The target is the sulfur reduction protein DsrE from a Thermoproteota archaeon.

Target sequence: MKRLVVYLAAPPYTSQLAEIALDICEKALDKGYDVCLFLYMDGVHLPKRGQRPLCLPNAERRLSTLIARGLRVFSCARCAGARGYGSSGYVHGVEVSSIYKLPELLKSGAKLIALGE

Starting nanobody, numbered sequentially rather than by an antibody scheme: QVQLVESGGGSVQAGGSLRLSCVASGDTDSIWNVGWFRQAPGKEREGVAALFKKDGATYYADSVKGRFTVSLDNAKNTVYLQMNSLKPEDTALYYCAAIVRVGRSPYYSIYERYWGQGTQVTVSA

Structure prediction before any mutation:
């Protein structure tokens, strides 16, 4: 099984980048990839519990659906901590980990797609 | 395309120091992240240290924290690993590694991992 790592450093609801990241993750899951989503900087807002977007698709609900389909989600511990998140502030299935996890995920020859540099 | 050439490996007694160098050439502006991995006999390759070029952030494995320092000389496109207080368990083949942009669109960039050929570090008791 090939691995695809998707890196997101942009928040939901500000631009299309978070939605594009989830679109890529969904398509890769449909194609049978081992899909990992790594959240950095403001991307760490994506798995926040209790999101109530009135006129926009609910990013929390969409992410939870993809996790249930096998998406592995990592949130940068330093970025999350700086923004007041611990693992209890997130939907189920999100691992809070060091940015060091990102190079580790790639040591097997996986490819990386990065949004929000 | 990026090429990575390591140097500075060798033999040293426990408690000693070594400095590894990794010279990057080619499309070095496309390097996003650079760092060091190591592989001891019979073990899997493990990350040692990493440096992110955008903000200069550095990260270290717990087993080397406080003893190893990764740094970058942008003018020479050279990344260094300063290894102090070396222990026999640091004996390994050390690899320079980079994450390099190979594609770009208005919405995202595509990155791949590049490896050097490795340099041996041997620490005797």
């Amino acid at each position: 099984m090939k691995r695809l790592v998707v890196y997101l450093a942009a928040p939901p609801y500000t631009s299309q980048l978070a939605e594009i990241a989830l679109d890529i993750c969904e398509k890769a899951l449909d194609k049978g990839y081992d899909v990992c989503l790594f959240l950095y900087m403001d991307g760490v807002h994506l798995p926040k519990r209790g999101q109530r977007p009135l006129c926009l698709p609910n990013a929390e609900r969409r992410l939870s659906t993809l996790i249930a389909r096998g998406l592995r989600v990592f949130s940068c511990a330093r970025c999350a901590g700086a923004r007041g998140y611990g693992s209890s502030g997130y939907v189920h299935g999100v691992e809070v980990s060091s940015i060091y996890k990102l190079p580790e995920l790639l040591k097997s020859g996986a490819k990386l797609i990065a949004l929000g540099e | 395309q990026v090429q990575l050439v390591e140097s500075g490996g060798g033999s040293v007694q426990a408690g000693g120091s070594l400095r590894l160098s990794c010279v990057a050439s080619g499309d070095t502006d496309s390097i996003w992240n650079v760092g060091w991995f190591r592989q001891a006999p019979g073990k899997e390759r493990e990350g040692v240290a990493a440096l992110f070029k955008k903000d200069g952030a550095t990260y270290y494995a717990d087993s080397v924290k406080g003893r190893f320092t990764v740094s970058l000389d942008n003018a020479k496109n050279t990344v260094y690993l300063q290894m102090n207080s070396l222990k026999p368990e640091d004996t390994a083949l050390y690899y320079c590694a980079a994450i390099v942009r190979v594609g770009r669109s208005p919405y995202y960039s595509i990155y791949e991992r590049y490896w050097g050929q490795g340099t041996q570090v041997t620490v005797s008791a």

Every structure and binding outcome described here is a computational prediction, not a measurement.

What does A50Y do in the binder's CDR2, where alanine has no consistent contact with the target?

Prediction: The variant ranks better and becomes the best design so far. Y50 lies against target Y100, P103 and E104 and hydrogen-bonds to E104. Filling this space probably outweighs the loss of a hydrogen bond from the backbone of binder V48 to target Y100.

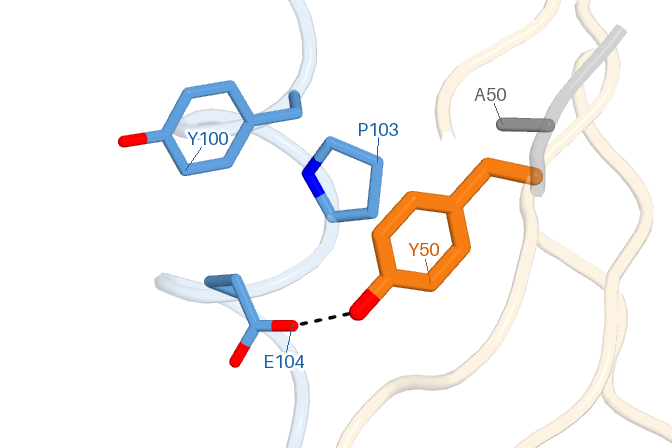
A50Y, with the old side chain in gray, the new one in orange, and target Y100, P103 and E104 in blue. Each close-up shows one of several predicted models, with close polar atoms joined by dashes; the text counts only contacts that most of the models share.

How does Y50M fare, replacing the ring that meets target Y100, P103 and E104 with a flexible chain?

Prediction: It ranks worse. M50 touches only P103 and loses the hydrogen bond to E104. Binder F37 shifts from target K107 to P103, and binder V48 and Y59 gain hydrogen bonds to target Y100 and Y40, respectively, apparently without making up the difference.

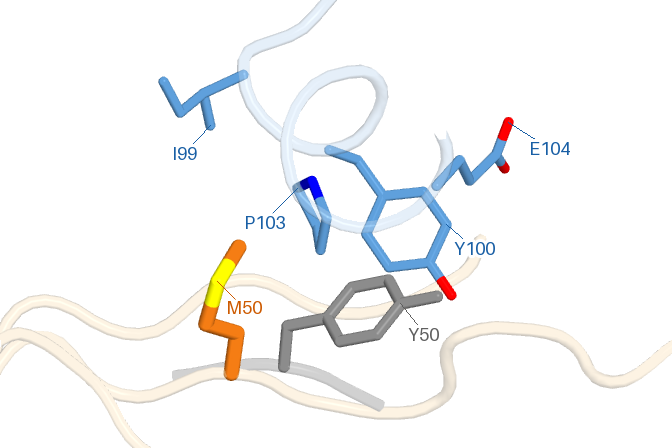
Y50M beside target I99, Y100, P103 and E104.

In CDR3, binder Y111 pairs backbones with target strand residue L112, rests on L112 and A114, and hydrogen-bonds to E117. What happens with Y111R?

Prediction: This is a far poorer predicted binder, with no reliable placement on the target. Arginine could in principle pair with E117, but it probably cannot replace a ring lying on the nonpolar strand.

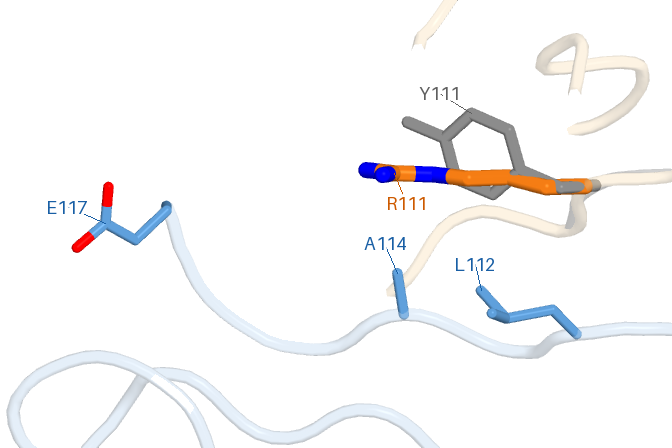
Y111R with target L112, A114 and E117.

Binder Y108, also in CDR3, covers target I113 and L115 on the same strand. What about Y108R?

Prediction: The variant ranks far worse, and its binding mode is uncertain. A likely cause is the cost of putting a charge against hydrophobic side chains.

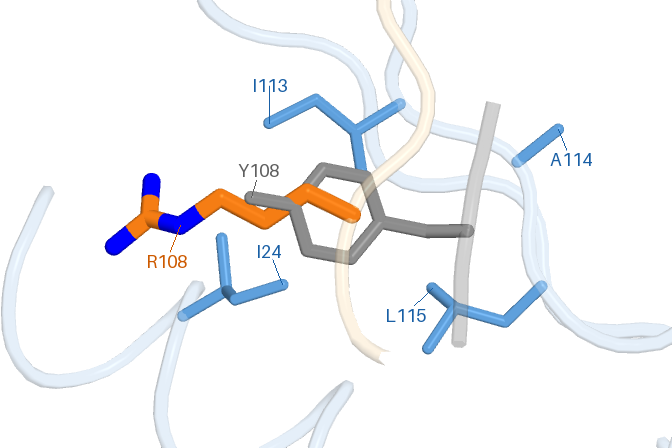
Y108R, overlaid on the earlier design's pose, with target I24, I113, A114 and L115.

What if Y111E puts an acid where the binder's tyrosine meets target L112, A114 and E117?

Prediction: The substitution is computed to be highly unfavorable, and no convincing complex emerges. Glutamate gives up the aromatic surface and may also repel E117.

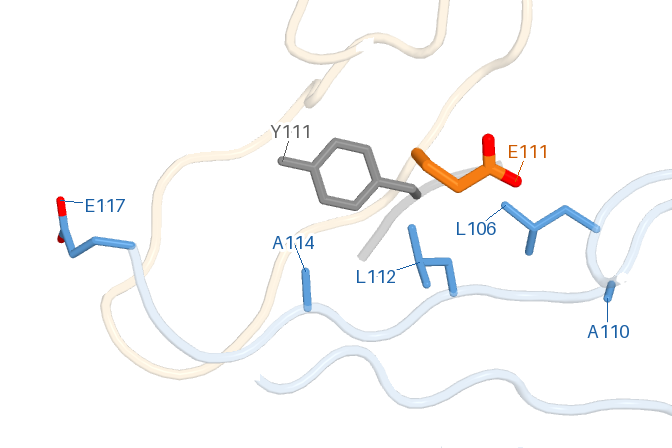
Y111E among target L106, A110, L112, A114 and E117.

Binder Y108 touches target I113 and L115, while binder S109 shares a backbone hydrogen bond with target A114. What do Y108F and S109H do together?

Prediction: The variant ranks about the same and is not kept. F108 contacts target I24 as well as I113 and L115, and H109 retains the backbone bond. The hydroxyl of Y108 looks dispensable, although the substitutions could be offsetting each other.

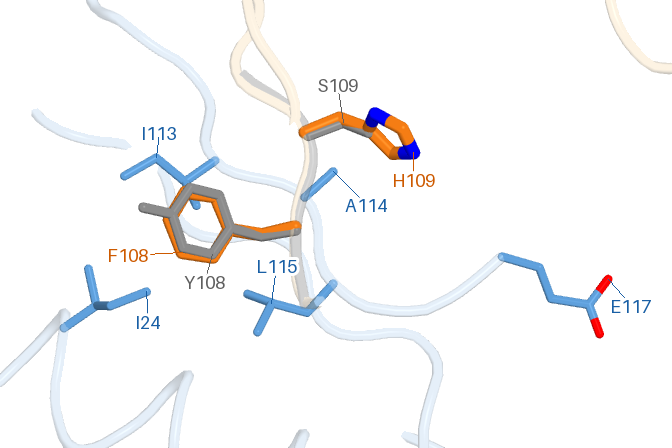
Y108F and S109H with target I24, I113, A114, L115 and E117.

How does Y108S compare, putting a small polar side chain in place of the ring over target I113 and L115?

Prediction: It is inferior by the score. S108 reaches L115 but loses I113, suggesting that this patch favors a larger nonpolar surface.

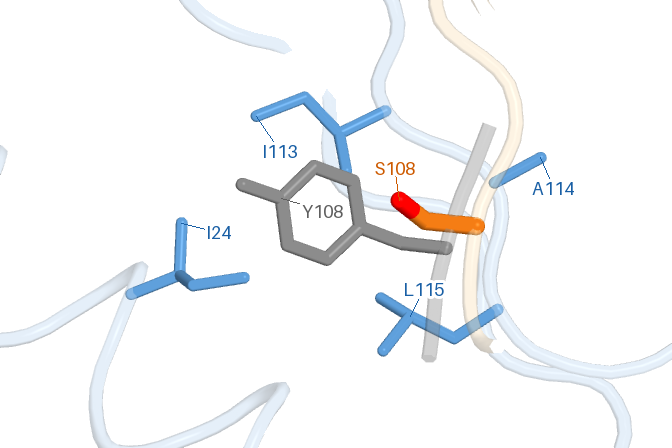
Y108S near target I24, I113, A114 and L115.

Back in CDR2, what does Y50L do in place of the tyrosine spanning target Y100, P103 and E104?

Prediction: It ranks far worse. L50 touches target I99, Y100 and P103 but loses E104. Binder F37, V48 and Y59 change contacts as they do with methionine, and binder Y107 loses target L17. Hydrophobic contact alone seems insufficient here, though the contacts do not clearly explain why leucine costs more than methionine.

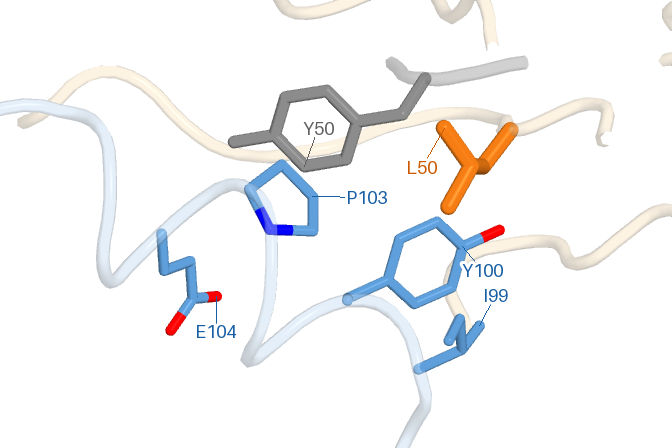
Y50L beside target I99, Y100, P103 and E104.

Binder Y111 lies on target L112 and A114 and hydrogen-bonds to E117. What does a larger ring, Y111W, do?

Prediction: Tryptophan is far inferior by the score, leaving the nanobody's position unresolved. Being aromatic is apparently not enough: the site may depend on tyrosine's size, its hydroxyl, or both.

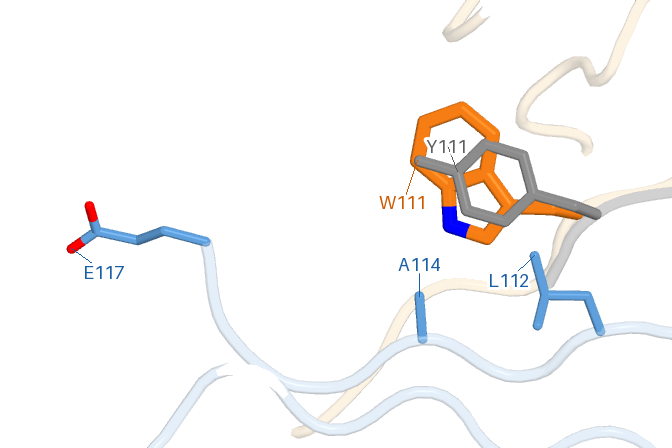
Y111W with target L112, A114 and E117.

What happens when Y108G removes the side chain covering target I113 and L115?

Prediction: The variant ranks far worse and yields no trustworthy complex. Glycine offers nothing to cover the patch, and its flexibility may also loosen CDR3, which could explain why it costs more than serine.

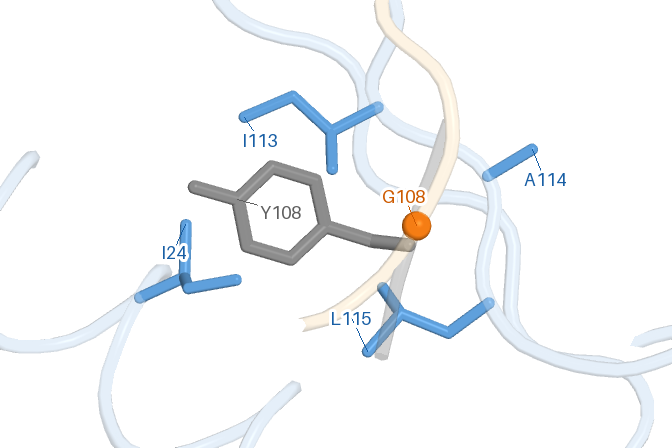
Y108G near target I24, I113, A114 and L115.

Binder K54 in CDR2 only grazes target E117. What comes of K54R?

Prediction: The ranking is essentially unchanged, so K54 stays. R54 forms a salt bridge with E117, but the cost of drawing both charges away from water may cancel the benefit.

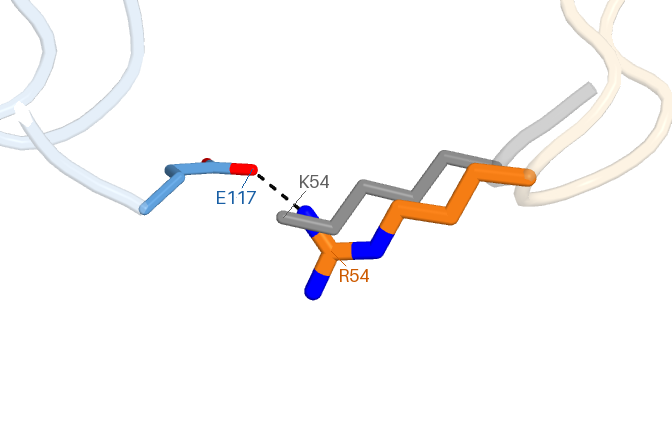
K54R with target E117.

Binder Y50 sits against target Y100 and P103 and hydrogen-bonds to the acidic E104. How does a positive charge, Y50K, fare there?

Prediction: Lysine makes a much poorer predicted binder, and the complex cannot be modelled with confidence. Taken with methionine and leucine, this suggests that the site favors tyrosine's combination of a broad ring and a polar tip.

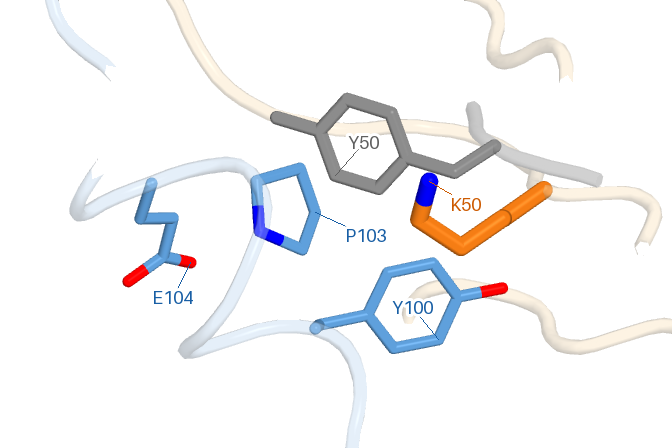
Y50K with target Y100, P103 and E104.

In CDR3, binder Y107 leans on target helix residues L17 and I20, and binder S109 pairs backbones with target A114. What follows from combining Y107N and S109N?

Prediction: The pair is computed to be favorable, and both substitutions enter the best design so far. N107 still touches L17 and I20, and N109 keeps the backbone bond. These unchanged contacts do not explain the gain, and neither substitution can be credited alone.

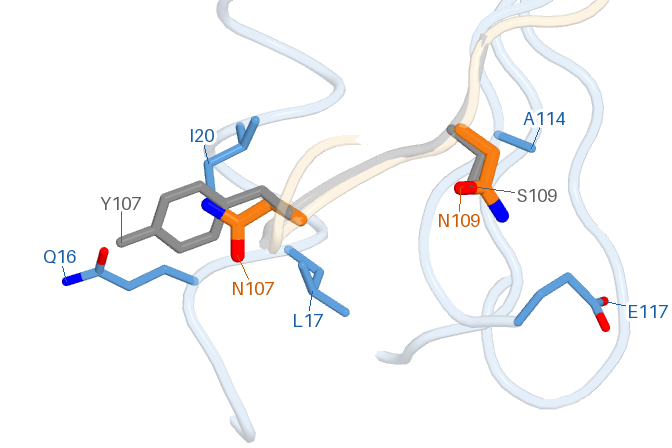
Y107N and S109N with target Q16, L17, I20, A114 and E117.

Binder N33 in CDR1 just brushes target P103, while binder Y50 engages target Y100, P103 and E104. What happens with N33R and Y50A together?

Prediction: The variant is far inferior by the score and has no dependable bound structure. Undoing the earlier gain from tyrosine plausibly contributes, but the effect of R33 cannot be separated from it.

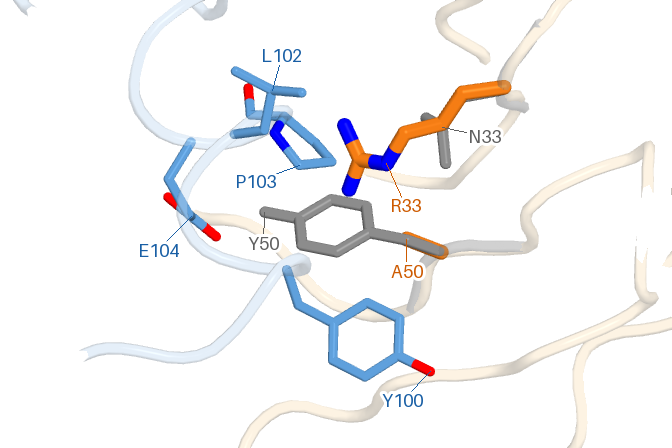
N33R and Y50A, overlaid on the earlier design's pose, with target Y100, L102, P103 and E104.

What does N33F do alone, given the asparagine's marginal contact with target P103?

Prediction: It gives a better predicted binder and is carried forward. F33 nestles against target helix residues I99, Y100, L102 and P103, probably burying nonpolar surface that asparagine leaves uncovered. Elsewhere, the backbone of binder A57 gains a hydrogen bond to target Y100, and binder Y108 loses a contact with target I24.

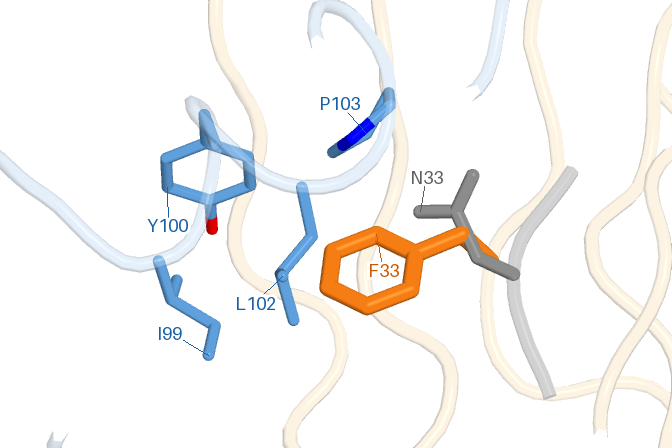
N33F with target I99, Y100, L102 and P103.

Binder A57 in CDR2 hydrogen-bonds to target Y100 through its backbone. What is the effect of A57G?

Prediction: The variant is superior by the score and is kept. G57 preserves the hydrogen bond, and binder F37 gains a contact with target P103. Glycine may let the loop settle with less strain, though the contacts alone do not establish that.

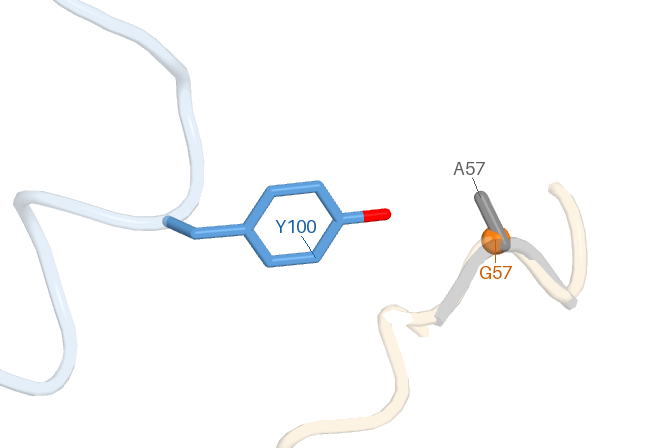
A57G beside target Y100.

The overall best design combines N33F, A50Y, A57G, Y107N and S109N. It ranks far better than the starting nanobody, and its interface is predicted with confidence.

Final sequence: QVQLVESGGGSVQAGGSLRLSCVASGDTDSIWFVGWFRQAPGKEREGVAYLFKKDGGTYYADSVKGRFTVSLDNAKNTVYLQMNSLKPEDTALYYCAAIVRVGRSPNYNIYERYWGQGTQVTVSA

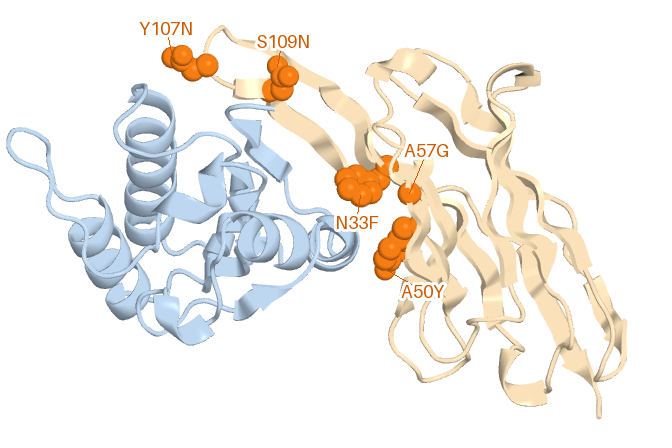
The final complex, with the target in pale blue, the binder in pale orange, and the side chains that differ from the start as orange spheres.

The predictions favor a binder that covers two target surfaces with well-fitted aromatic rings. On the helix around target Y100 and P103, they favor phenylalanine at binder position 33 and tyrosine at 50, which also reaches target E104, with glycine nearby at 57. Along the target strand from L112 to L115, they favor backbone pairing through binder positions 109 and 111, tyrosine at 111, and a ring at 108, where phenylalanine may also serve. Asparagines at binder positions 107 and 109 are favored as a pair.

The changes to avoid, by these predictions, are charged replacements at binder positions 50, 108 and 111, methionine or leucine at 50, small residues at 108, and tryptophan at 111. An added salt bridge to target E117 from position 54 brings no clear predicted gain.